A phenylalanine sits on a helix of our target, with aspartates and arginines for neighbours and glycine-rich loops close by. That is the site we are looking at, on a bacterial bifunctional deaminase-reductase C-terminal domain-containing protein from Actinomycetes.

Here is the target: MRRLLPEPAADVDPYEAYADAPALRIGMVMSVDGTVTDAEGWTDGLGGDADFRVFRTLRALADAILVGAATVRTGRLGPARLRPDLRARRGGPPAPIVVVSRSLELDWTLPLFTAAETPTIVVTSRAAAAARDVPVQVVAAGEHDVDLAEAVRALREDLGHERLLCEGGPALATALIGAGLADELCLNIAPALLGGARHTRLLNGLPGEVALDPAALYLDEGVLFVRYRPAG

And here is our starting minibinder, 81 residues long: MRYNLTNEEDKRRAMRDFLRALAPHAEPGSEKAEIIDRGLALLAAGASAAEVLRLFLEDEDIHDRFYYFISRGGKVLFKLD

Predicted structure:
Amino acid sequence: MRRLLPEPAADVDPYEAYADAPALRIGMVMSVDGTVTDAEGWTDGLGGDADFRVFRTLRALADAILVGAATVRTGRLGPARLRPDLRARRGGPPAPIVVVSRSLELDWTLPLFTAAETPTIVVTSRAAAAARDVPVQVVAAGEHDVDLAEAVRALREDLGHERLLCEGGPALATALIGAGLADELCLNIAPALLGGARHTRLLNGLPGEVALDPAALYLDEGVLFVRYRPAG
Amino acid sequence: MRYNLTNEEDKRRAMRDFLRALAPHAEPGSEKAEIIDRGLALLAAGASAAEVLRLFLEDEDIHDRFYYFISRGGKVLFKLD
Repeated sequence: MRRLLPEPAADVDPYEAYADAPALRIGMVMSVDGTVTDAEGWTDGLGGDADFRVFRTLRALADAILVGAATVRTGRLGPARLRPDLRARRGGPPAPIVVVSRSLELDWTLPLFTAAETPTIVVTSRAAAAARDVPVQVVAAGEHDVDLAEAVRALREDLGHERLLCEGGPALATALIGAGLADELCLNIAPALLGGARHTRLLNGLPGEVALDPAALYLDEGVLFVRYRPAG
Repeated sequence: MRYNLTNEEDKRRAMRDFLRALAPHAEPGSEKAEIIDRGLALLAAGASAAEVLRLFLEDEDIHDRFYYFISRGGKVLFKLD
């Protein structure tokens, strides 16, 4: 991976490049034309070895990995794992996946819940937590809707998960940015144009502009890796 | 290839497609090549997706690569190492 900003460097190790993880970062991939997924939730052809190396690296550096319930409902999200070299560098088991779900309408038989080395956690509202028994650890935040600021505090203060990674989807990422909870956007730009009439954008429904400054830029196998931080 | 991982036959098909896509990239005689061959044999013998998933857990890299493959619509092929 080649660094272009702030200062050029050849052959940068992704783990070192991302090692200064802030309190909360968002890690997502999109096409050049700004498509994250199609209307059915697929990231058609946006991956590759370079994206995968950074994807694994971000997970290895996080204390917990936040995902939205819509991503879980696709059945395509597996339990977090780490290859031996990343496990050795991390010095412990994979970070738990944390599913943000207001309704708790999830398939508890999925491997995400039944086969995780580090048990998966669910964030929901107090009302939903009181109304249902679920077979995983629950963090209740907010009365009837999920309060993401309260949830983030609970994950850090009650569970000791200081550094958080959000892998999306777009709704969760939008809500975290809109609440001022995201410290960095780690955006991978795949060298593809998808041009689909019904593809999903990176964010959906951000209430106002959030200005960003680039903290770093890398190039690997045609993929641009940008670390953005809120300006000012 | 699109897969519904809540459906048993789709899970088995996804695992078969993944192993076939990975096979050309595995070093002959390696641990990964052995797991790929055993996985395809289990699927041919009618093994459940749960049984094949337990085999993937013998190599955390294979297991992680499987879910990355799924998350990218089964169209992303990448080399082992």

Every structure here is predicted, and every statement about binding is inferred from those structures, never measured.

The binder meets the site mainly through its fourth helix and the loops near both ends of its chain. Each step mutates the best design so far, which we call the parent. Mutated residues always belong to the binder, and the residues they touch belong to the target.

We begin on the fourth helix with D61Q+I70D. D61 forms a salt bridge with R56, and I70 rests against R76. Predicted binding is greatly reduced, and the variant finds no reliable pose. Glutamine gives up a charge and aspartate gives up nonpolar surface, so either could be responsible.

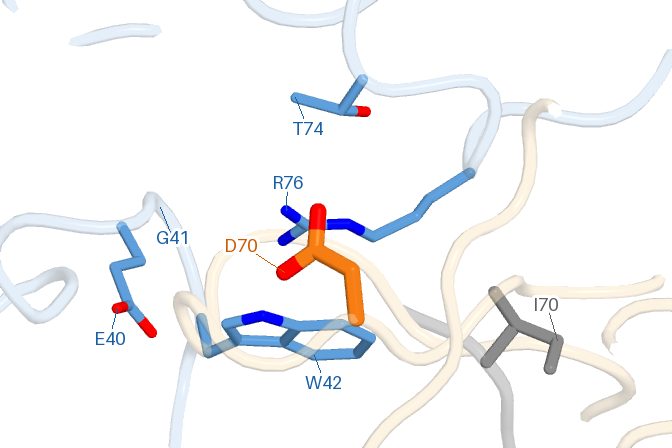
I70D on the parent's pose near target W42, T74 and R76, with the old side chain gray, the new one orange and target residues blue. These views use one predicted model apiece and draw its polar contacts as dashes; a bond that most other predictions lack is treated as absent in the text.

Next is L53V+D64T. L53, on the third helix, touches P111, while D64 lies against F52 and pairs with R56. This variant ranks worse, with its placement uncertain. Threonine cannot make that salt bridge, and both new side chains are beta-branched, which may strain their helices.

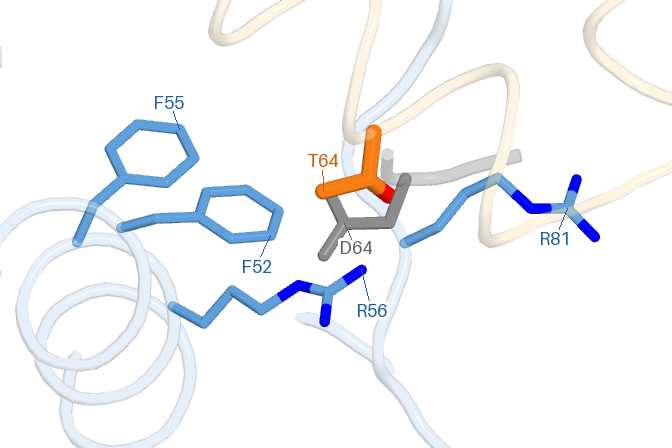
D64T beside target F52, F55, R56 and R81.

F78W+K79M takes us to the binder's tail, where F78 leans on F52 and K79 grazes D49. The pair is predicted to bind far worse. No dependable complex emerges, so it is only a guess that tryptophan is too bulky here.

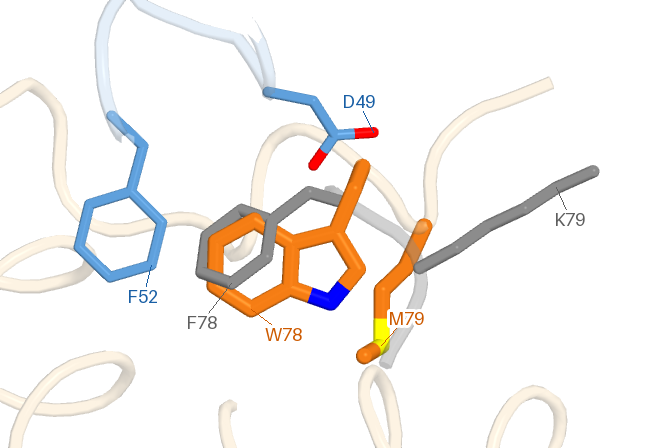
F78W+K79M on the parent's pose, near target D49 and F52.

Now consider L5Y+R72N. L5, in the opening loop, contacts G75; R72, on the fourth helix, lies along T43 and G47 and pairs with D51. Predicted binding is reduced. The pose is unresolved, but a short, neutral asparagine would presumably forfeit the salt bridge.

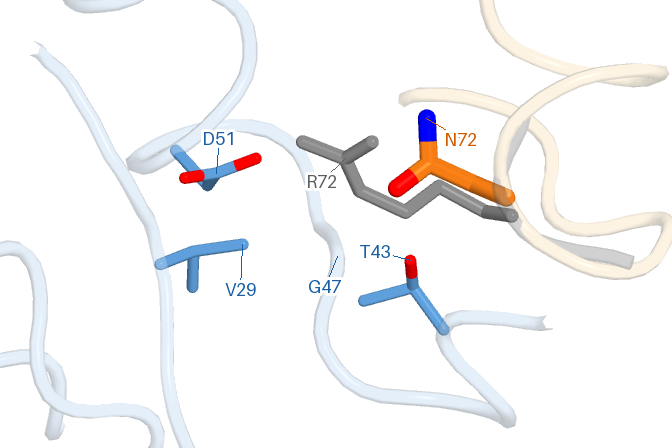
R72N on the parent's pose, near target T43, G47 and D51.

In R65V+V76N, we replace an arginine that touches F52 while sitting near the like charges of R56 and R83, and a loop valine that touches G47. The result ranks far worse and has no settled pose. Perhaps lost packing outweighs any relief from repulsion.

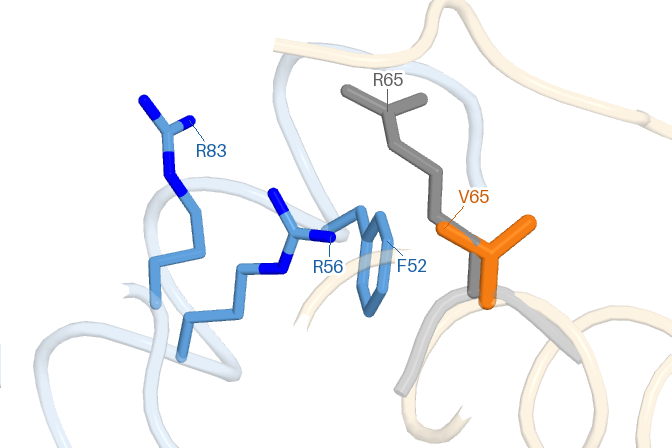
R65V beside target F52, R56 and R83.

R2K+D61E preserves both charges. R2 rests on W42 and forms salt bridges with D38, E40 and D44, while D61 pairs with R56. The variant is predicted to bind much more weakly, and cannot be placed with confidence. At one position at least, shape or reach seems to matter as well as charge.

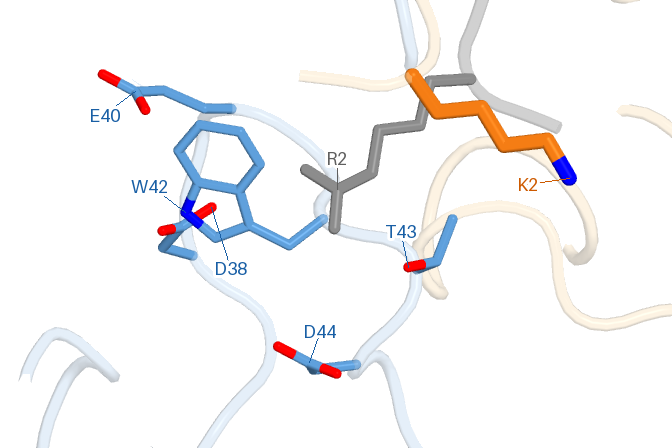
R2K among target D38, E40, W42 and D44.

What about E60A+Y67W? E60 pairs with R87 but also lies near the negative E117, and Y67 covers the target's L77, G78 and P79. Predicted binding is greatly improved, and this becomes the parent. W67 keeps those contacts and extends to R76 and P111, while A60 just brushes R81, L82 and R83. The broader ring probably covers this target loop better, though removing the repulsion with E117 may also help.

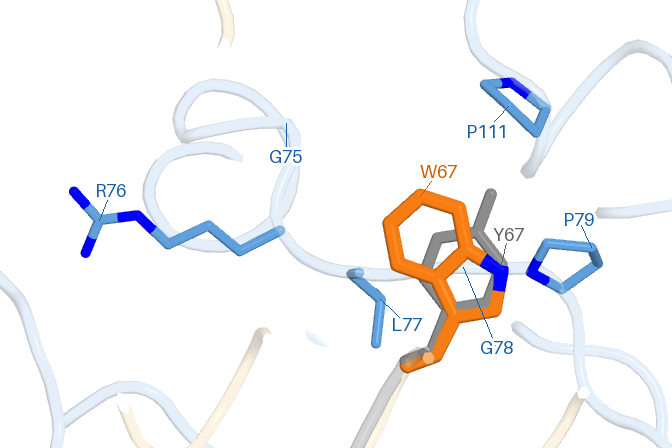
Y67W against target R76, L77, G78, P79 and P111.

With H63Q+D81E, we change a histidine lying against P79 and R81, and the terminal aspartate, which pairs with R83. This ranks worse. Q63 hydrogen-bonds to R81 but leaves P79, and E81 pairs with both R53 and R83. The added polar contacts may not repay the loss of a ring against proline.

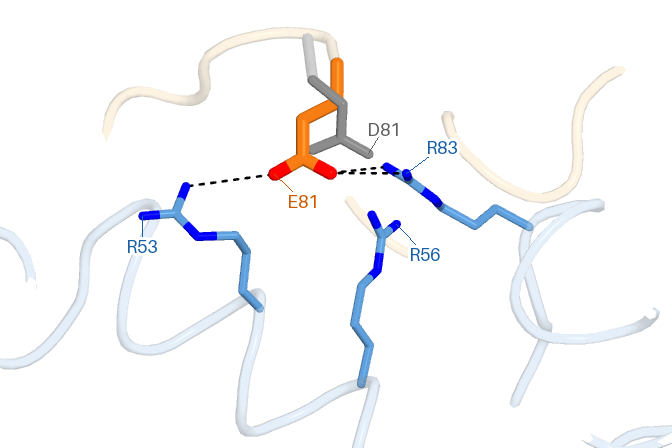
D81E near target R53, R56 and R83.

Then comes L5Q+R65A. In this parent L5 touches R76, and R65 still lies on F52. The design is predicted to bind far worse, without a trustworthy pose. As with valine, a short residue at 65 may leave F52 less covered, although neither was tested alone.

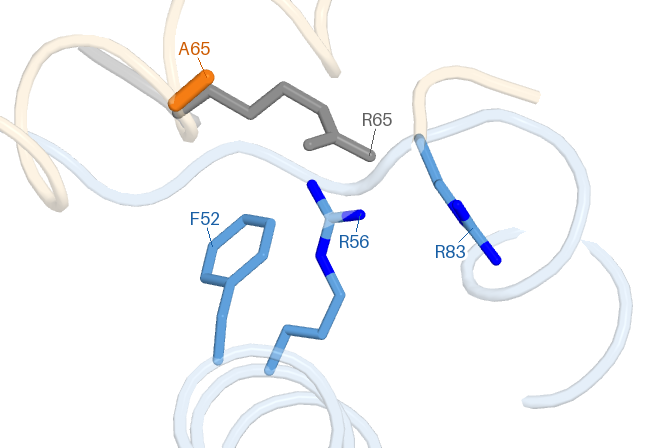
R65A on the parent's pose, near target F52, R56 and R83.

D61N+L77V alters the aspartate that pairs with R56 and now touches R83, plus a tail leucine that skims D49. Predicted binding is sharply reduced, and no clear pose forms. Asparagine has nearly the shape of aspartate, so the missing charge is a plausible cause.

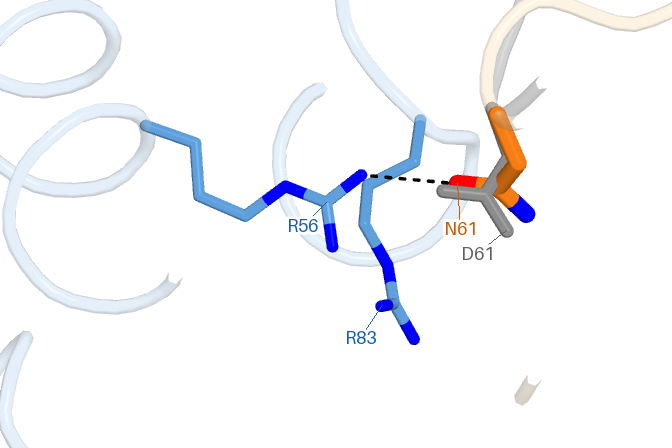
D61N beside target R56 and R83.

We turn to L57S+D64E. L57, on the third helix, grazes R81, and D64 now makes only glancing contact with F52 and R81. The variant is predicted to bind more tightly, so both mutations carry forward. S57 still only grazes R81, but E64 settles against F52, R56 and R81 and forms a salt bridge with R56. Its extra methylene probably supplies the reach.

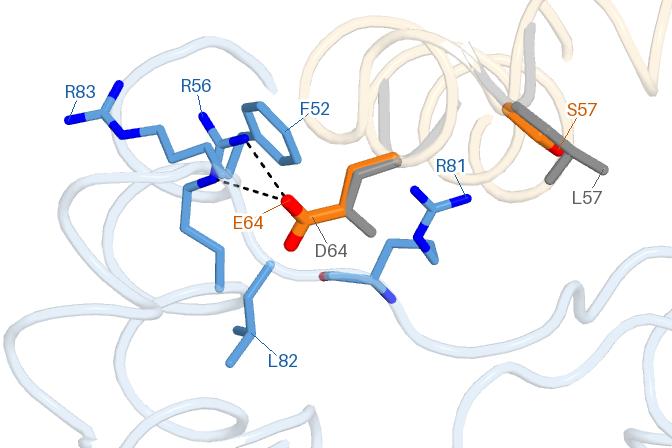
L57S+D64E with target F52, R56 and R81.

In A60K+R72W, the alanine brushing R81, L82 and R83 is replaced along with the arginine paired to D51. This step ranks far worse, leaving the pose in doubt. Lysine would bring positive charge toward target arginines, and tryptophan cannot form the salt bridge; both may contribute.

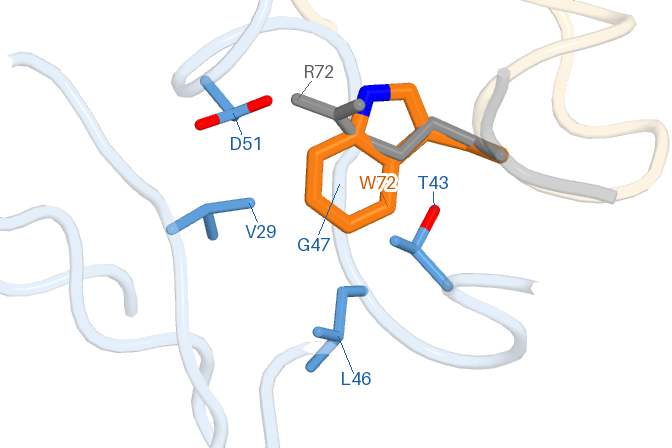
R72W on the parent's pose, near target V29, G47 and D51.

E64D+R72L shortens the glutamate paired with R56 and swaps out the partner of D51. It is predicted to bind worse. D64 still touches F52 and hydrogen-bonds to the R81 backbone, and L72 touches G47, but neither makes a salt bridge, which likely explains the drop. Elsewhere, binder D61 slips off R83 and binder Y68 off F55.

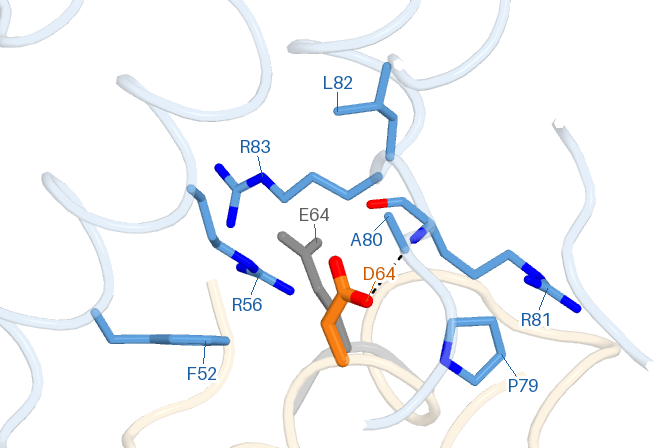
E64D among target F52, R56 and R81.

Back in the tail, L77P+F78K replaces residues that hardly reach the target: both skim D49, and F78 also skims F52. This ranks better and becomes the parent. P77 sits against D49 and F52, and the backbone of K78 hydrogen-bonds to D49. Binder H63 gains a hydrogen bond to the P79 backbone, Y68 gains packing with D51, and E64 shifts its packing from R56 to L82. Proline may stiffen the tail into a useful shape, though we cannot separate its effect from the lysine's.

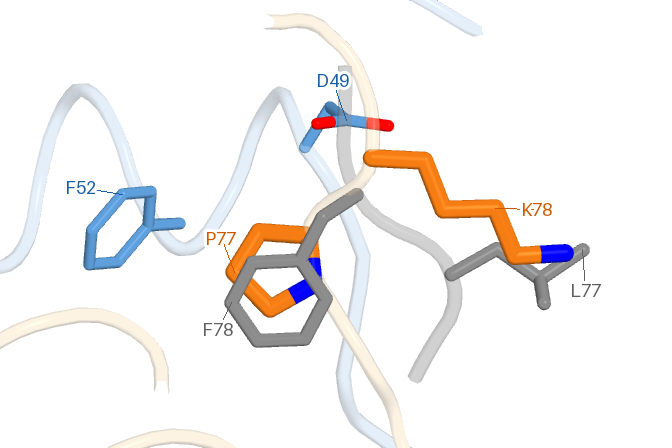
L77P+F78K near target D49 and F52, with the old binder laid onto the variant's pose.

Take A60L+D81H. A60 lightly touches R81, L82 and R83, and D81 pairs with R83. Predicted binding is greatly reduced. L60 presses on R81 and L82, H81 scarcely reaches R83, and hydrogen bonds from binder S57 to R81 and H63 to P79 disappear. The lost salt bridge and crowding of this target loop are both likely costs.

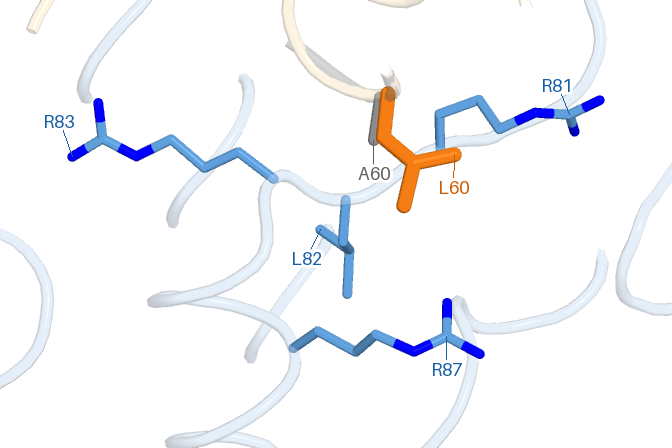
A60L beside target R81, L82, R83 and R87.

Our next pair is E64Q+W67F. E64 pairs with R56 and hydrogen-bonds to the R83 backbone, while W67 spans the target's R76, L77, G78 and P111. The variant is predicted to bind much more weakly. With no credible pose to inspect, we can only suspect the neutralized charge, the smaller ring, or both.

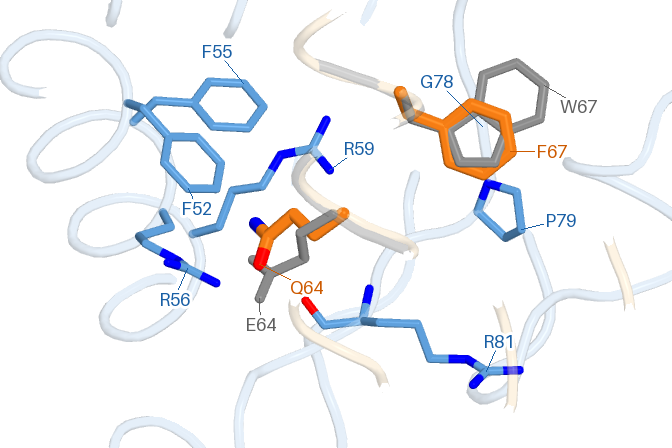
E64Q+W67F on the parent's pose, near target F52, R56, G78 and P79.

R2D+W67L reverses the charge facing D38, E40 and D44, and replaces that same loop-spanning tryptophan. It ranks far worse. D2 merely grazes W42, and L67 touches only G78. Binder H63 also leaves P79, and new contacts, such as binder Y3 with W42, do not compensate. An acid probably fares badly among acids, and leucine offers much less surface.

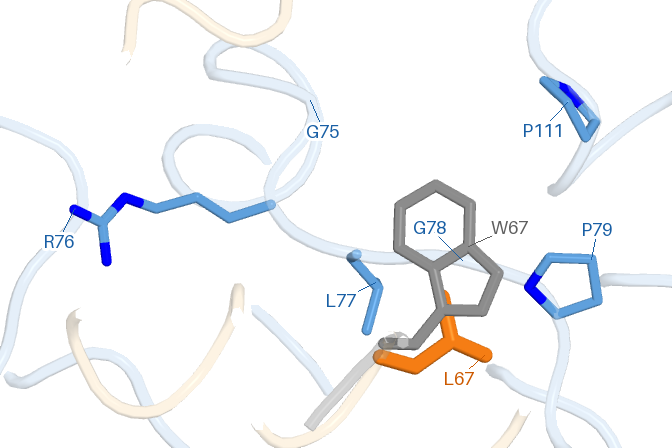
W67L near target R76, G78, P79 and P111.

In H63R+E64D, the histidine on P79 and R81 changes together with the glutamate reaching R56. This design is predicted to bind far worse. R63 loses P79 and puts its positive charge beside R81, while D64 retains only packing with R81. Repulsion and shorter reach are the likely reasons.

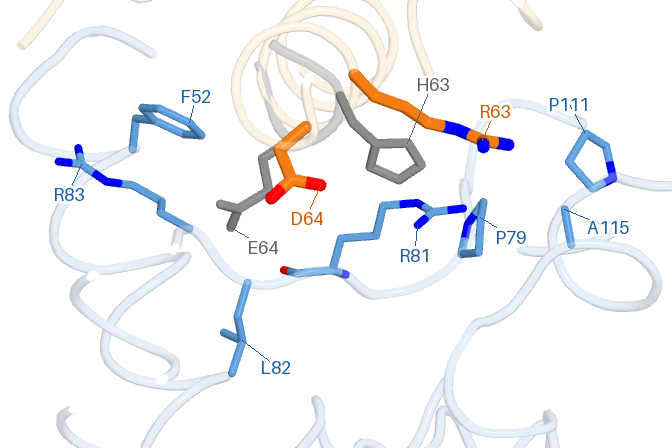
H63R+E64D with target F52, P79, R81 and R83.

The best design overall therefore carries L57S+E60A+D64E+Y67W+L77P+F78K. It ranks far better than the start, and its interface is predicted with confidence.

Its sequence is: MRYNLTNEEDKRRAMRDFLRALAPHAEPGSEKAEIIDRGLALLAAGASAAEVLRLFSEDADIHERFWYFISRGGKVPKKLD

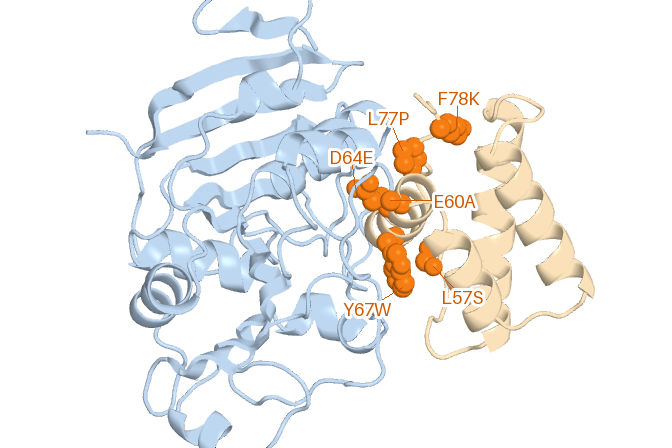
The whole final complex, with the target pale blue, the binder pale orange and side chains that differ from the start as orange spheres.

So what does this target want? Because the mutations come in pairs, each preference is an inference. Along the binder's fourth helix, the predictions favor aspartate at 61 and the longer glutamate at 64, both facing target R56. They favor histidine at 63 against P79, a broad tryptophan at 67 across the neighbouring loop, and side chains at 65 and 70 that can pack against F52 and R76. Binder Y68, never varied, touches F52 and F55 and hydrogen-bonds to G48 and D51.

Around that core, they favor arginine at 2 for the target's acidic loop, arginine at 72 for D51, aspartate at 81 for R83, and a tail with proline at 77 whose backbone lies along D49. They argue against bulk or positive charge at 60, arginine at 63, smaller side chains at 67, and neutralizing the salt bridges at 61, 64 and 72. Even a swap that keeps the charge deserves care, because predicted binding here seems to depend on how far that charge reaches.